Researcher: The target is a bacterial methylated-DNA--[protein]-cysteine S-methyltransferase, a DNA repair protein.

Its sequence is: MVSYQRIYRVVRRIPQGRVATYGQVASLAGLAGHARQVGYALHALPDGTIVPWHRVVNAAGRISARATPGGDLVQRLLLEREGIRLDARGRVSLDQVRWKPRARVGAG

The starting minibinder, 80 residues long, is: SDEEELKELLKSAKAALESKNMTFIKILFEHSVDRMKELGERMGNHPLYKEIKRKLREVADEKLPNDKRLRAKGEKLFNQ

This is the structural model for those sequences.
Amino acid sequence: MVSYQRIYRVVRRIPQGRVATYGQVASLAGLAGHARQVGYALHALPDGTIVPWHRVVNAAGRISARATPGGDLVQRLLLEREGIRLDARGRVSLDQVRWKPRARVGAG
Amino acid sequence: SDEEELKELLKSAKAALESKNMTFIKILFEHSVDRMKELGERMGNHPLYKEIKRKLREVADEKLPNDKRLRAKGEKLFNQ
């Protein structure tokens, strides 16, 4: 579960009102090219988790509802509560809401 | 459209009945009840509206027997 903990730490950094893609999370977690592992880690989260899994979307900006009945519907609702608009197909505007983490370590 | 929203609310009610995730059940139930109250004046006689109301009562009874707040919220809808 060491890689899962790295993934969760990255996901916890996604600000309210912003989203990240599976690939972006994987890259920031030191797992570049392993976006599938992000999906597995988020699926493994327990009921009632405070990890903001709902802020993770696919490369098209689409919510990624699988595994648990109602997960796609809950993800949409949680994003909408944060002021993020989704179209009828469950897509967000990545140009407008994608998280752009930047704080160069050691740059002061 | 209102009818497309009813179709989505039916999916939400069904998912709440099928889910084992209590957090998902509560979120889907509360949202659905709130939306049904807003839609009631326009869509209250629609067959989908009536079906969703029945399913939400089922969710409340089967999945949320001890959630006093959500059950009270649902009772206002169920009694209209």
């Amino acid at each position: 579960m060491v890689s899962y903990q790295r993934i969760y730490r990255v996901v916890r950094r996604i600000p309210q009102g912003r989203v990240a893609t599976y690939g972006q999370v994987a890259s920031l977690a030191g797992l570049a090219g392993h976006a599938r592992q992000v999906g597995y880690a988020l699926h493994a989260l327990p009921d009632g988790t405070i990890v903001p899994w709902h802020r993770v979307v696919n490369a098209a900006g689409r919510i990624s509802a699988r595994a648990t009945p109602g997960g796609d519907l809950v993800q949409r609702l949680l994003l909408e509560r944060e002021g993020i608009r989704l179209d009828a197909r469950g897509r967000v505007s990545l140009d407008q809401v994608r998280w752009k983490p930047r704080a160069r370590v050691g740059a002061g | 459209s209102d009818e497309e929203e009813l179709k989505e609310l039916l999916k939400s009610a069904k998912a709440a009945l099928e889910s084992k995730n209590m957090t998902f059940i509560k979120i889907l139930f509360e949202h659905s009840v709130d939306r049904m109250k807003e839609l009631g004046e326009r869509m209250g006689n629609h067959p989908l509206y009536k079906e969703i109301k029945r399913k939400l009562r089922e969710v409340a009874d089967e999945k949320l027997p001890n959630d006093k707040r959500l059950r009270a919220k649902g009772e206002k809808l169920f009694n209209q």

Where do they meet?

Modeller: The site combines a target helix, bearing Leu73, Val74 and Leu77, with loops carrying Asp47, Trp53, Thr68 and Pro69. The binder presents its first two helices and their connecting loop. All structures and binding effects here are predictions, not measurements, and may be mistaken.

Researcher: In the first trial, does Ser12→Glu + Phe24→Met help or harm binding?

Modeller: It harms predicted binding greatly. In the parent sequence, meaning the best design so far, Ser12 on helix 1 grazes target Leu73, while Phe24 on helix 2 rests against target Trp53, Thr68, Gly71 and Val74. The variant cannot be placed reliably, so its contacts are unknown.

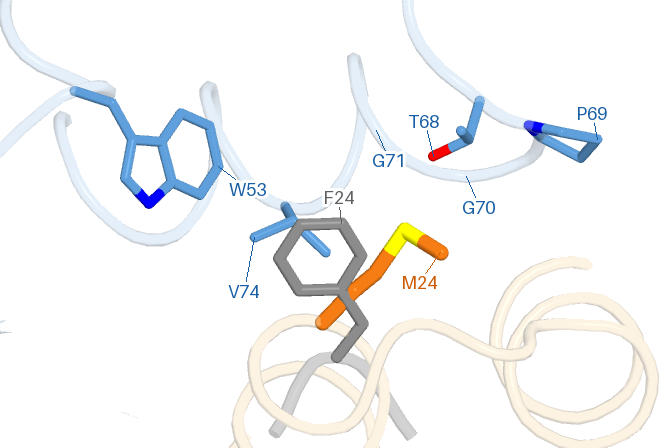
Phe24→Met near target Trp53 and Val74, with the old side chain gray, the new one orange and target residues blue. Throughout, dashed lines are the polar contacts of just the one model drawn; some don't hold up in repeat predictions, and the text doesn't count them.

Researcher: Imagine the parent sequence with Asn21→Lys + Phe24→Tyr. How would affinity compare?

Modeller: Predicted affinity is higher, and both substitutions carry forward. In the binder's loop, Lys21 keeps the contact with target Asp47 and adds Thr68. Tyr24 retains the ring's contacts and adds target Gly70. A positive charge near an aspartate may help, though neither substitution is isolated.

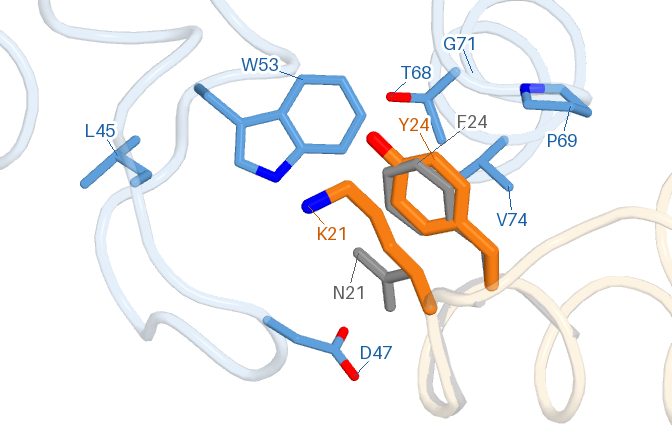
Asn21→Lys + Phe24→Tyr, with target Asp47, Trp53 and Thr68.

Researcher: Could Ser19→Val + His31→Phe cost the binder some grip?

Modeller: Yes, the modelled grip loosens sharply. Val19 in the loop presses on target Pro69, which serine only brushes, and Phe31 on helix 2 meets target Leu77 as histidine does. Binder Thr23 also gains target Gly48. These contacts don't explain the loss.

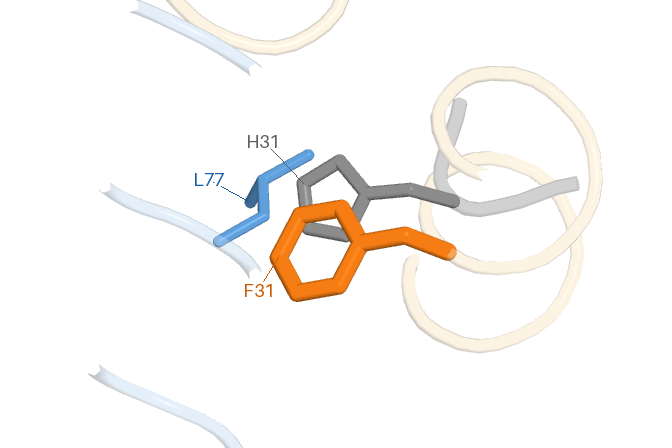
His31→Phe beside target Leu77.

Researcher: Does Tyr24→His + Ile27→Val bind more poorly than the parent sequence, as my colleague thinks?

Modeller: Yes, far more poorly in the prediction. His24 keeps target Trp53 and Val74 but loses Thr68, Gly70 and Gly71. On helix 2, residue 27 trades target Val74 for Leu77. Shrinking two neighbouring side chains together may leave this patch underfilled.

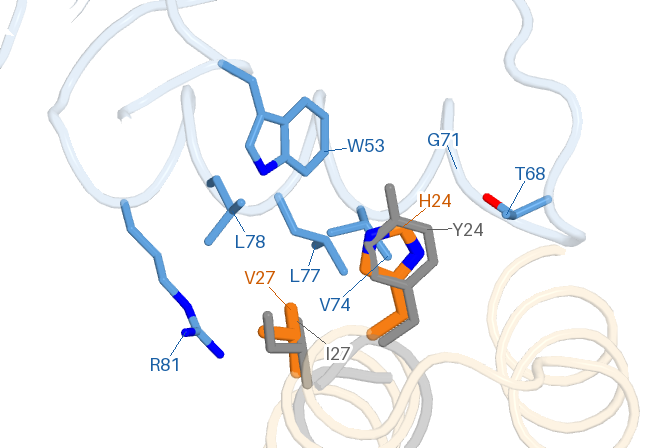
Tyr24→His + Ile27→Val, with target Trp53, Val74 and Leu77.

Researcher: Tell me plainly whether Ala15→Leu + Lys21→Gly helps or harms.

Modeller: It is predicted to harm binding severely. Ala15 on helix 1 lightly touches target Pro69, Gly70 and Leu73, and Lys21 lies against target Asp47 and Thr68. No dependable arrangement emerges for the variant, so crowding by leucine or loop loosening by glycine remains conjecture.

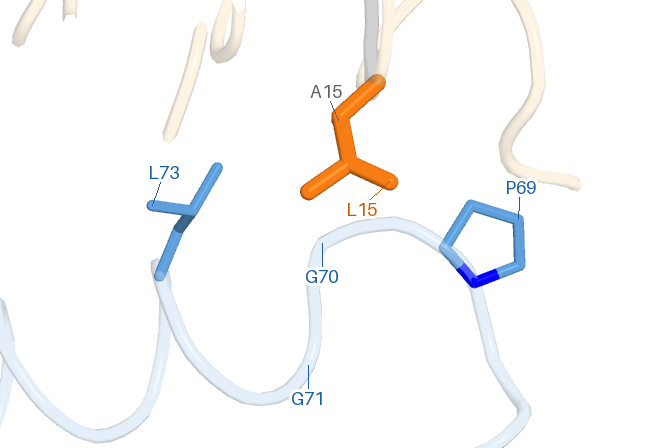
Ala15→Leu, overlaid on the parent's pose, near target Pro69, Gly70 and Leu73.

Researcher: How would a version differing only by Thr23→Ser + Ile27→Val compare?

Modeller: Computed affinity is roughly unchanged, and the parent sequence stays. Ser23, early in helix 2, preserves threonine's hydroxyl and both hydrogen bonds to target Asp47, one through the backbone. Val27 only skims target Val74, Leu77 and Arg81, so lighter packing there seems tolerable in this pairing.

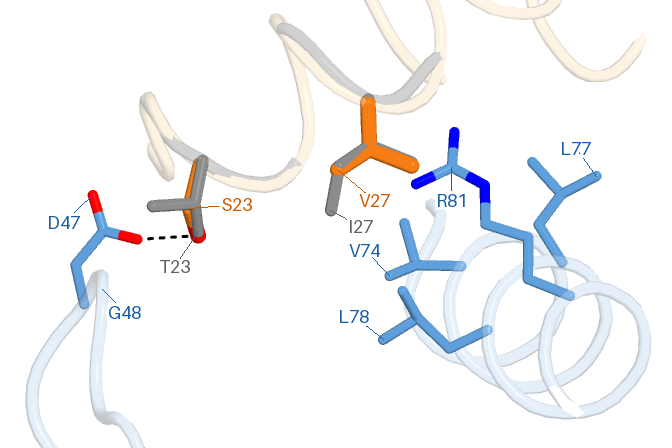
Thr23→Ser + Ile27→Val, with target Asp47, Val74 and Leu77.

Researcher: Could Ala15→Leu + His31→Met loosen the grip?

Modeller: Yes, the expected grip is much weaker. Leu15 sits more firmly than alanine on target Pro69 and Gly70 but no longer brushes Leu73. Met31 retains target Leu77. The contacts offer no clear cause, although both trials containing Leu15 fare badly.

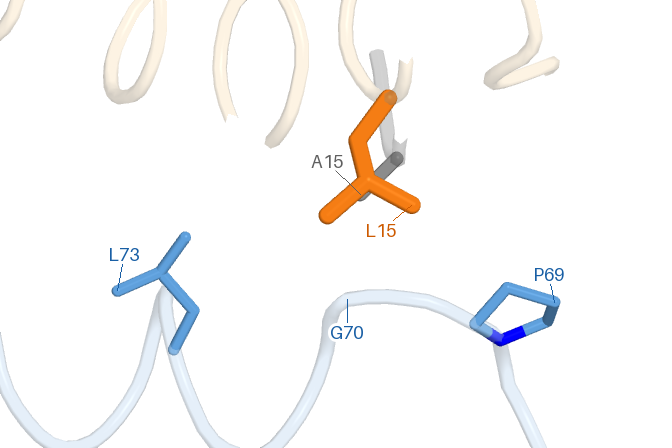
Ala15→Leu beside target Pro69, Gly70 and Leu73.

Researcher: My colleague expects weaker binding from Lys21→Ile + Thr23→Lys. Do you agree?

Modeller: Yes, predicted binding is far weaker. Ile21 keeps target Thr68 but loses Asp47. Lys23 merely grazes target Thr49, giving up both hydrogen bonds to Asp47, and binder Met22 loses its backbone bond to that aspartate too. I infer that the aspartate needs precisely placed donors, which a long lysine at 23 fails to supply despite its charge.

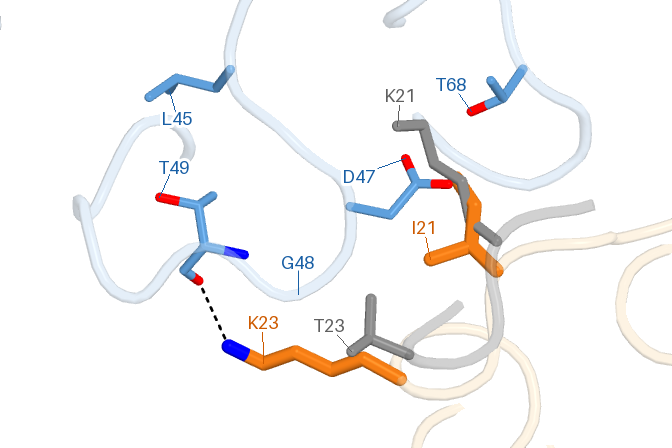
Lys21→Ile + Thr23→Lys, with target Asp47, Thr49 and Thr68.

Researcher: Does Glu18→Val + Ile27→Val help or harm?

Modeller: It harms modelled binding greatly. Val18 on helix 1 rests on target Pro69 as glutamate does, while Val27 keeps target Val74 and adds Leu77. The contacts leave the drop unexplained. Since Val27 is tolerated alongside Ser23, I suspect Val18, whose branched side chain is less suited to a helix, but it is not isolated.

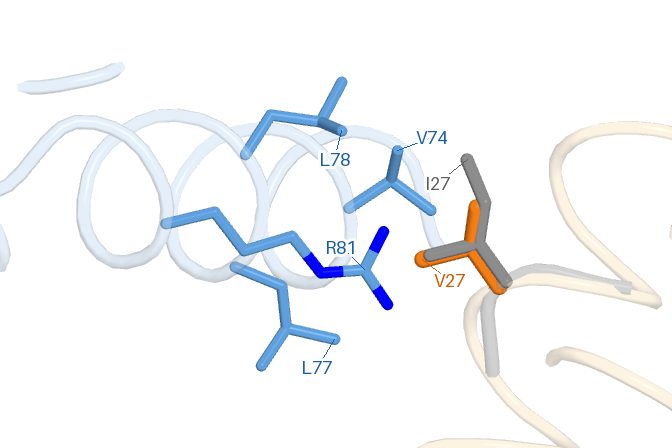
Ile27→Val beside target Val74 and Leu77.

Researcher: Imagine the parent sequence with Ala15→Glu + Ser19→Gln. How would its affinity compare?

Modeller: Computed affinity is much lower. Light touches give way to Glu15 packing against target Gly70 and Leu73, and Gln19 hydrogen bonding to the backbone of target Pro69. Binder Thr23 gains target Gly48. Added contacts don't explain a loss, but position 15 may have too little room for either glutamate or leucine.

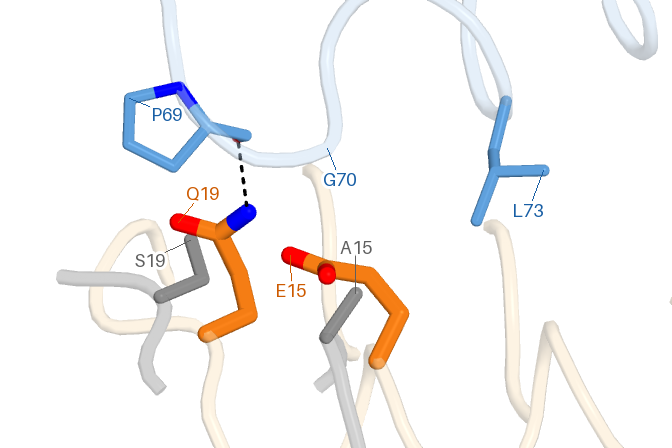
Ala15→Glu + Ser19→Gln, with target Pro69, Gly70 and Leu73.

Researcher: Could Lys21→His + Met22→His cost some grip?

Modeller: Yes, the predicted grip loosens greatly. His21 only brushes target Asp47 and Thr68, where lysine lies firmly. His22, at the start of helix 2, keeps the backbone hydrogen bond to that aspartate. Losing lysine's reach and charge may matter, though His22 could contribute.

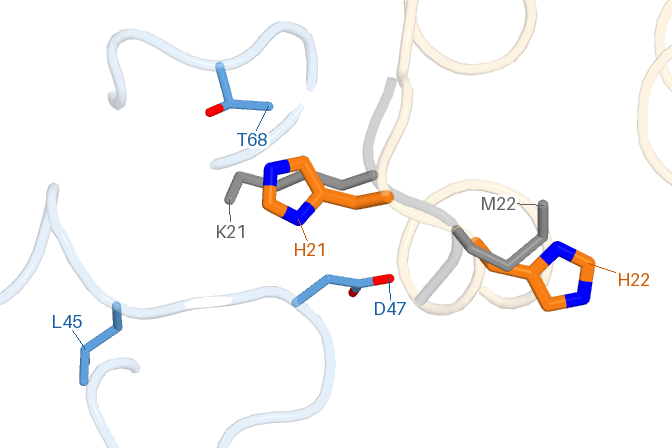
Lys21→His + Met22→His, with target Leu45, Asp47 and Thr68.

Researcher: My colleague thinks Lys20→Pro + Met22→Gln binds more poorly. Is that so?

Modeller: No, it is predicted to bind more strongly, and it becomes the parent sequence. Lys20 in the loop has no lasting target contact, whereas Pro20 settles against target Thr68 and Pro69. Binder Ser19 now also presses on that target proline and hydrogen bonds to its backbone. Gln22 preserves the backbone bond to target Asp47. Proline may stiffen the binder's loop in a suitable shape, but the gain belongs to the pair.

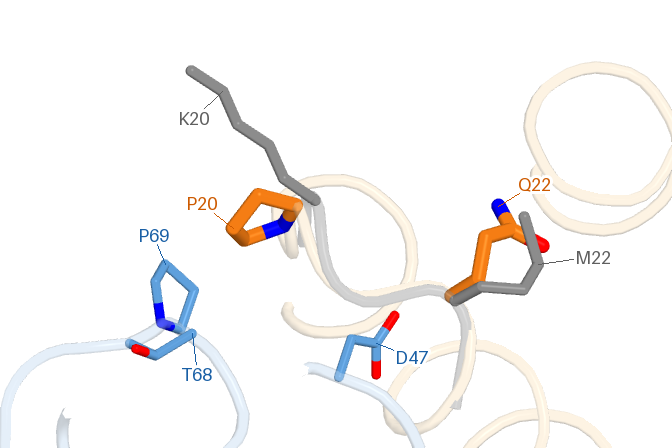
Lys20→Pro + Met22→Gln, with target Asp47, Thr68 and Pro69.

Researcher: Does Ser19→Val + Tyr24→Leu help or harm?

Modeller: It harms computed binding severely. Val19 loses serine's hydrogen bond and only skims target Pro69 and Gly70. Leu24 keeps target Trp53 and Val74 but misses Thr68, Gly70 and Gly71. Binder Lys21 trades target Thr68 for a hydrogen bond to the backbone of target Leu45. The pair seems to weaken the hold on the target loop around Pro69.

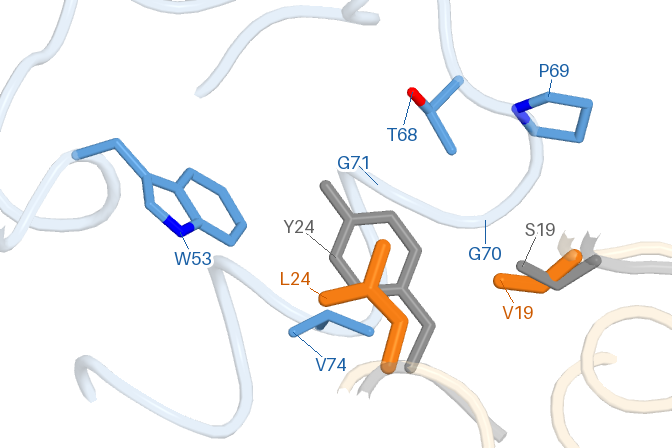
Ser19→Val + Tyr24→Leu, with target Trp53, Pro69 and Val74.

Researcher: How would a version differing only by Glu8→Phe + Tyr24→Phe compare?

Modeller: Its predicted affinity is higher, and both substitutions carry forward. Glu8 on helix 1 makes no stable target contact, while Phe8 lies against target Leu73, Arg76 and Leu77. Phe24 keeps all of tyrosine's contacts, suggesting the hydroxyl is dispensable. Covering more of the target's hydrophobic helix is a plausible reason, though neither substitution is tried alone.

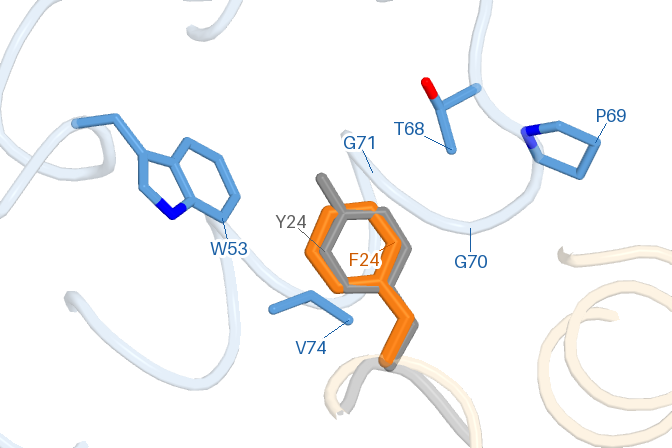
Tyr24→Phe beside target Trp53, Thr68 and Val74.

Researcher: Could Ser19→Asn + Leu28→Asn loosen the grip?

Modeller: Yes, the modelled grip is far weaker. Asn19 keeps the hydrogen bond to target Pro69 but loses the packing. Leu28 on helix 2 sits against target Leu73 and Val74, whereas Asn28 merely grazes target Val74 and Leu77. Binder Lys21, Phe24 and Ile27 lose target Thr68, Gly70 and Val74, respectively. A polar amide probably suits this oily surface poorly.

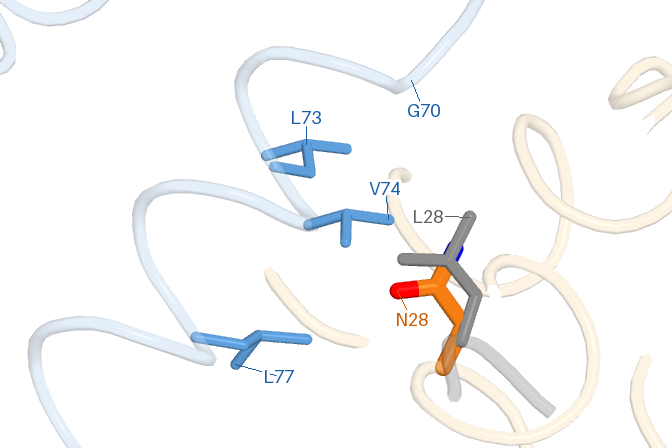
Leu28→Asn beside target Leu73, Val74 and Leu77.

Researcher: My colleague expects Ser12→Met + Phe24→His to bind more poorly. What is your opinion?

Modeller: No, predicted binding is comparable, and the parent sequence stays. Met12 lies against target Leu73 and Leu77, where serine only brushes Leu73. His24 again keeps just target Trp53 and Val74. Binder Ile27 gains target Leu77 as Phe8 loses it, and Ser19 loses its hydrogen bond. Methionine's added packing may offset the smaller ring's losses.

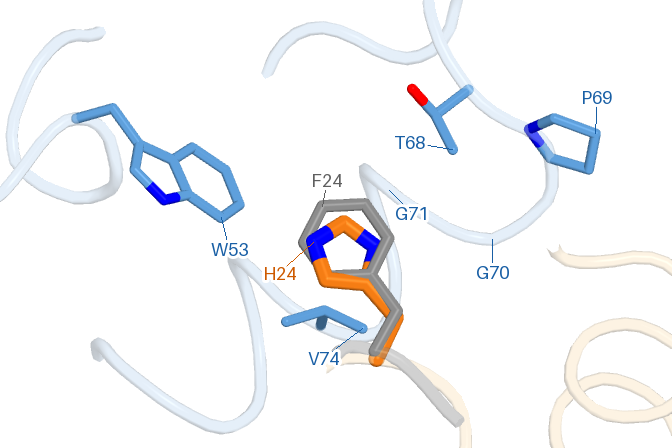
Phe24→His beside target Trp53, Thr68 and Val74.

Researcher: Which design is best overall?

Modeller: It carries Glu8→Phe + Lys20→Pro + Asn21→Lys + Met22→Gln, with position 24 back at phenylalanine. It is predicted to bind far better than the start, and its interface is modelled with confidence.

Its sequence is: SDEEELKFLLKSAKAALESPKQTFIKILFEHSVDRMKELGERMGNHPLYKEIKRKLREVADEKLPNDKRLRAKGEKLFNQ

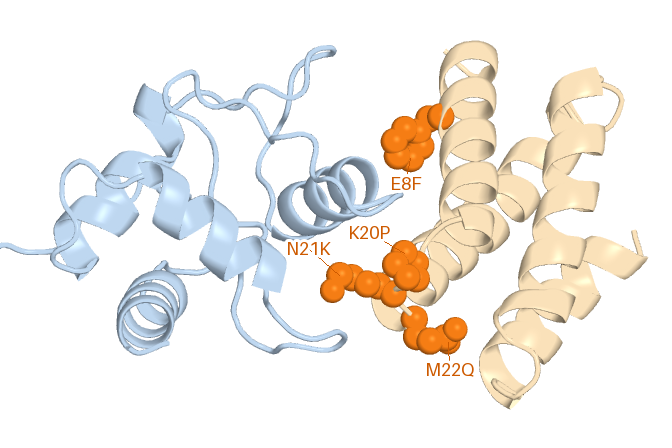
The final complex, with the target pale blue, the binder pale orange and side chains differing from the start as orange spheres.

Researcher: What does this target want from a binder?

Modeller: The predictions favor phenylalanine or tyrosine at binder position 24, spanning target Trp53, Thr68, Gly70, Gly71 and Val74. Hydrophobic side chains at 8, 27 and 28 cover the target helix, with His31 beside target Leu77. Target Asp47 is best met by lysine at 21, backbone donors at 22 and 23, and a small hydroxyl side chain at 23. Binder Glu18, Ser19 and Pro20 fit around target Pro69.

Since the substitutions come in pairs, individual blame is tentative. Still, the predictions favor avoiding larger residues at 15 and 19, a polar residue at 28, replacements for Glu18 or His31, and anything that breaks the hydrogen bonds to target Asp47.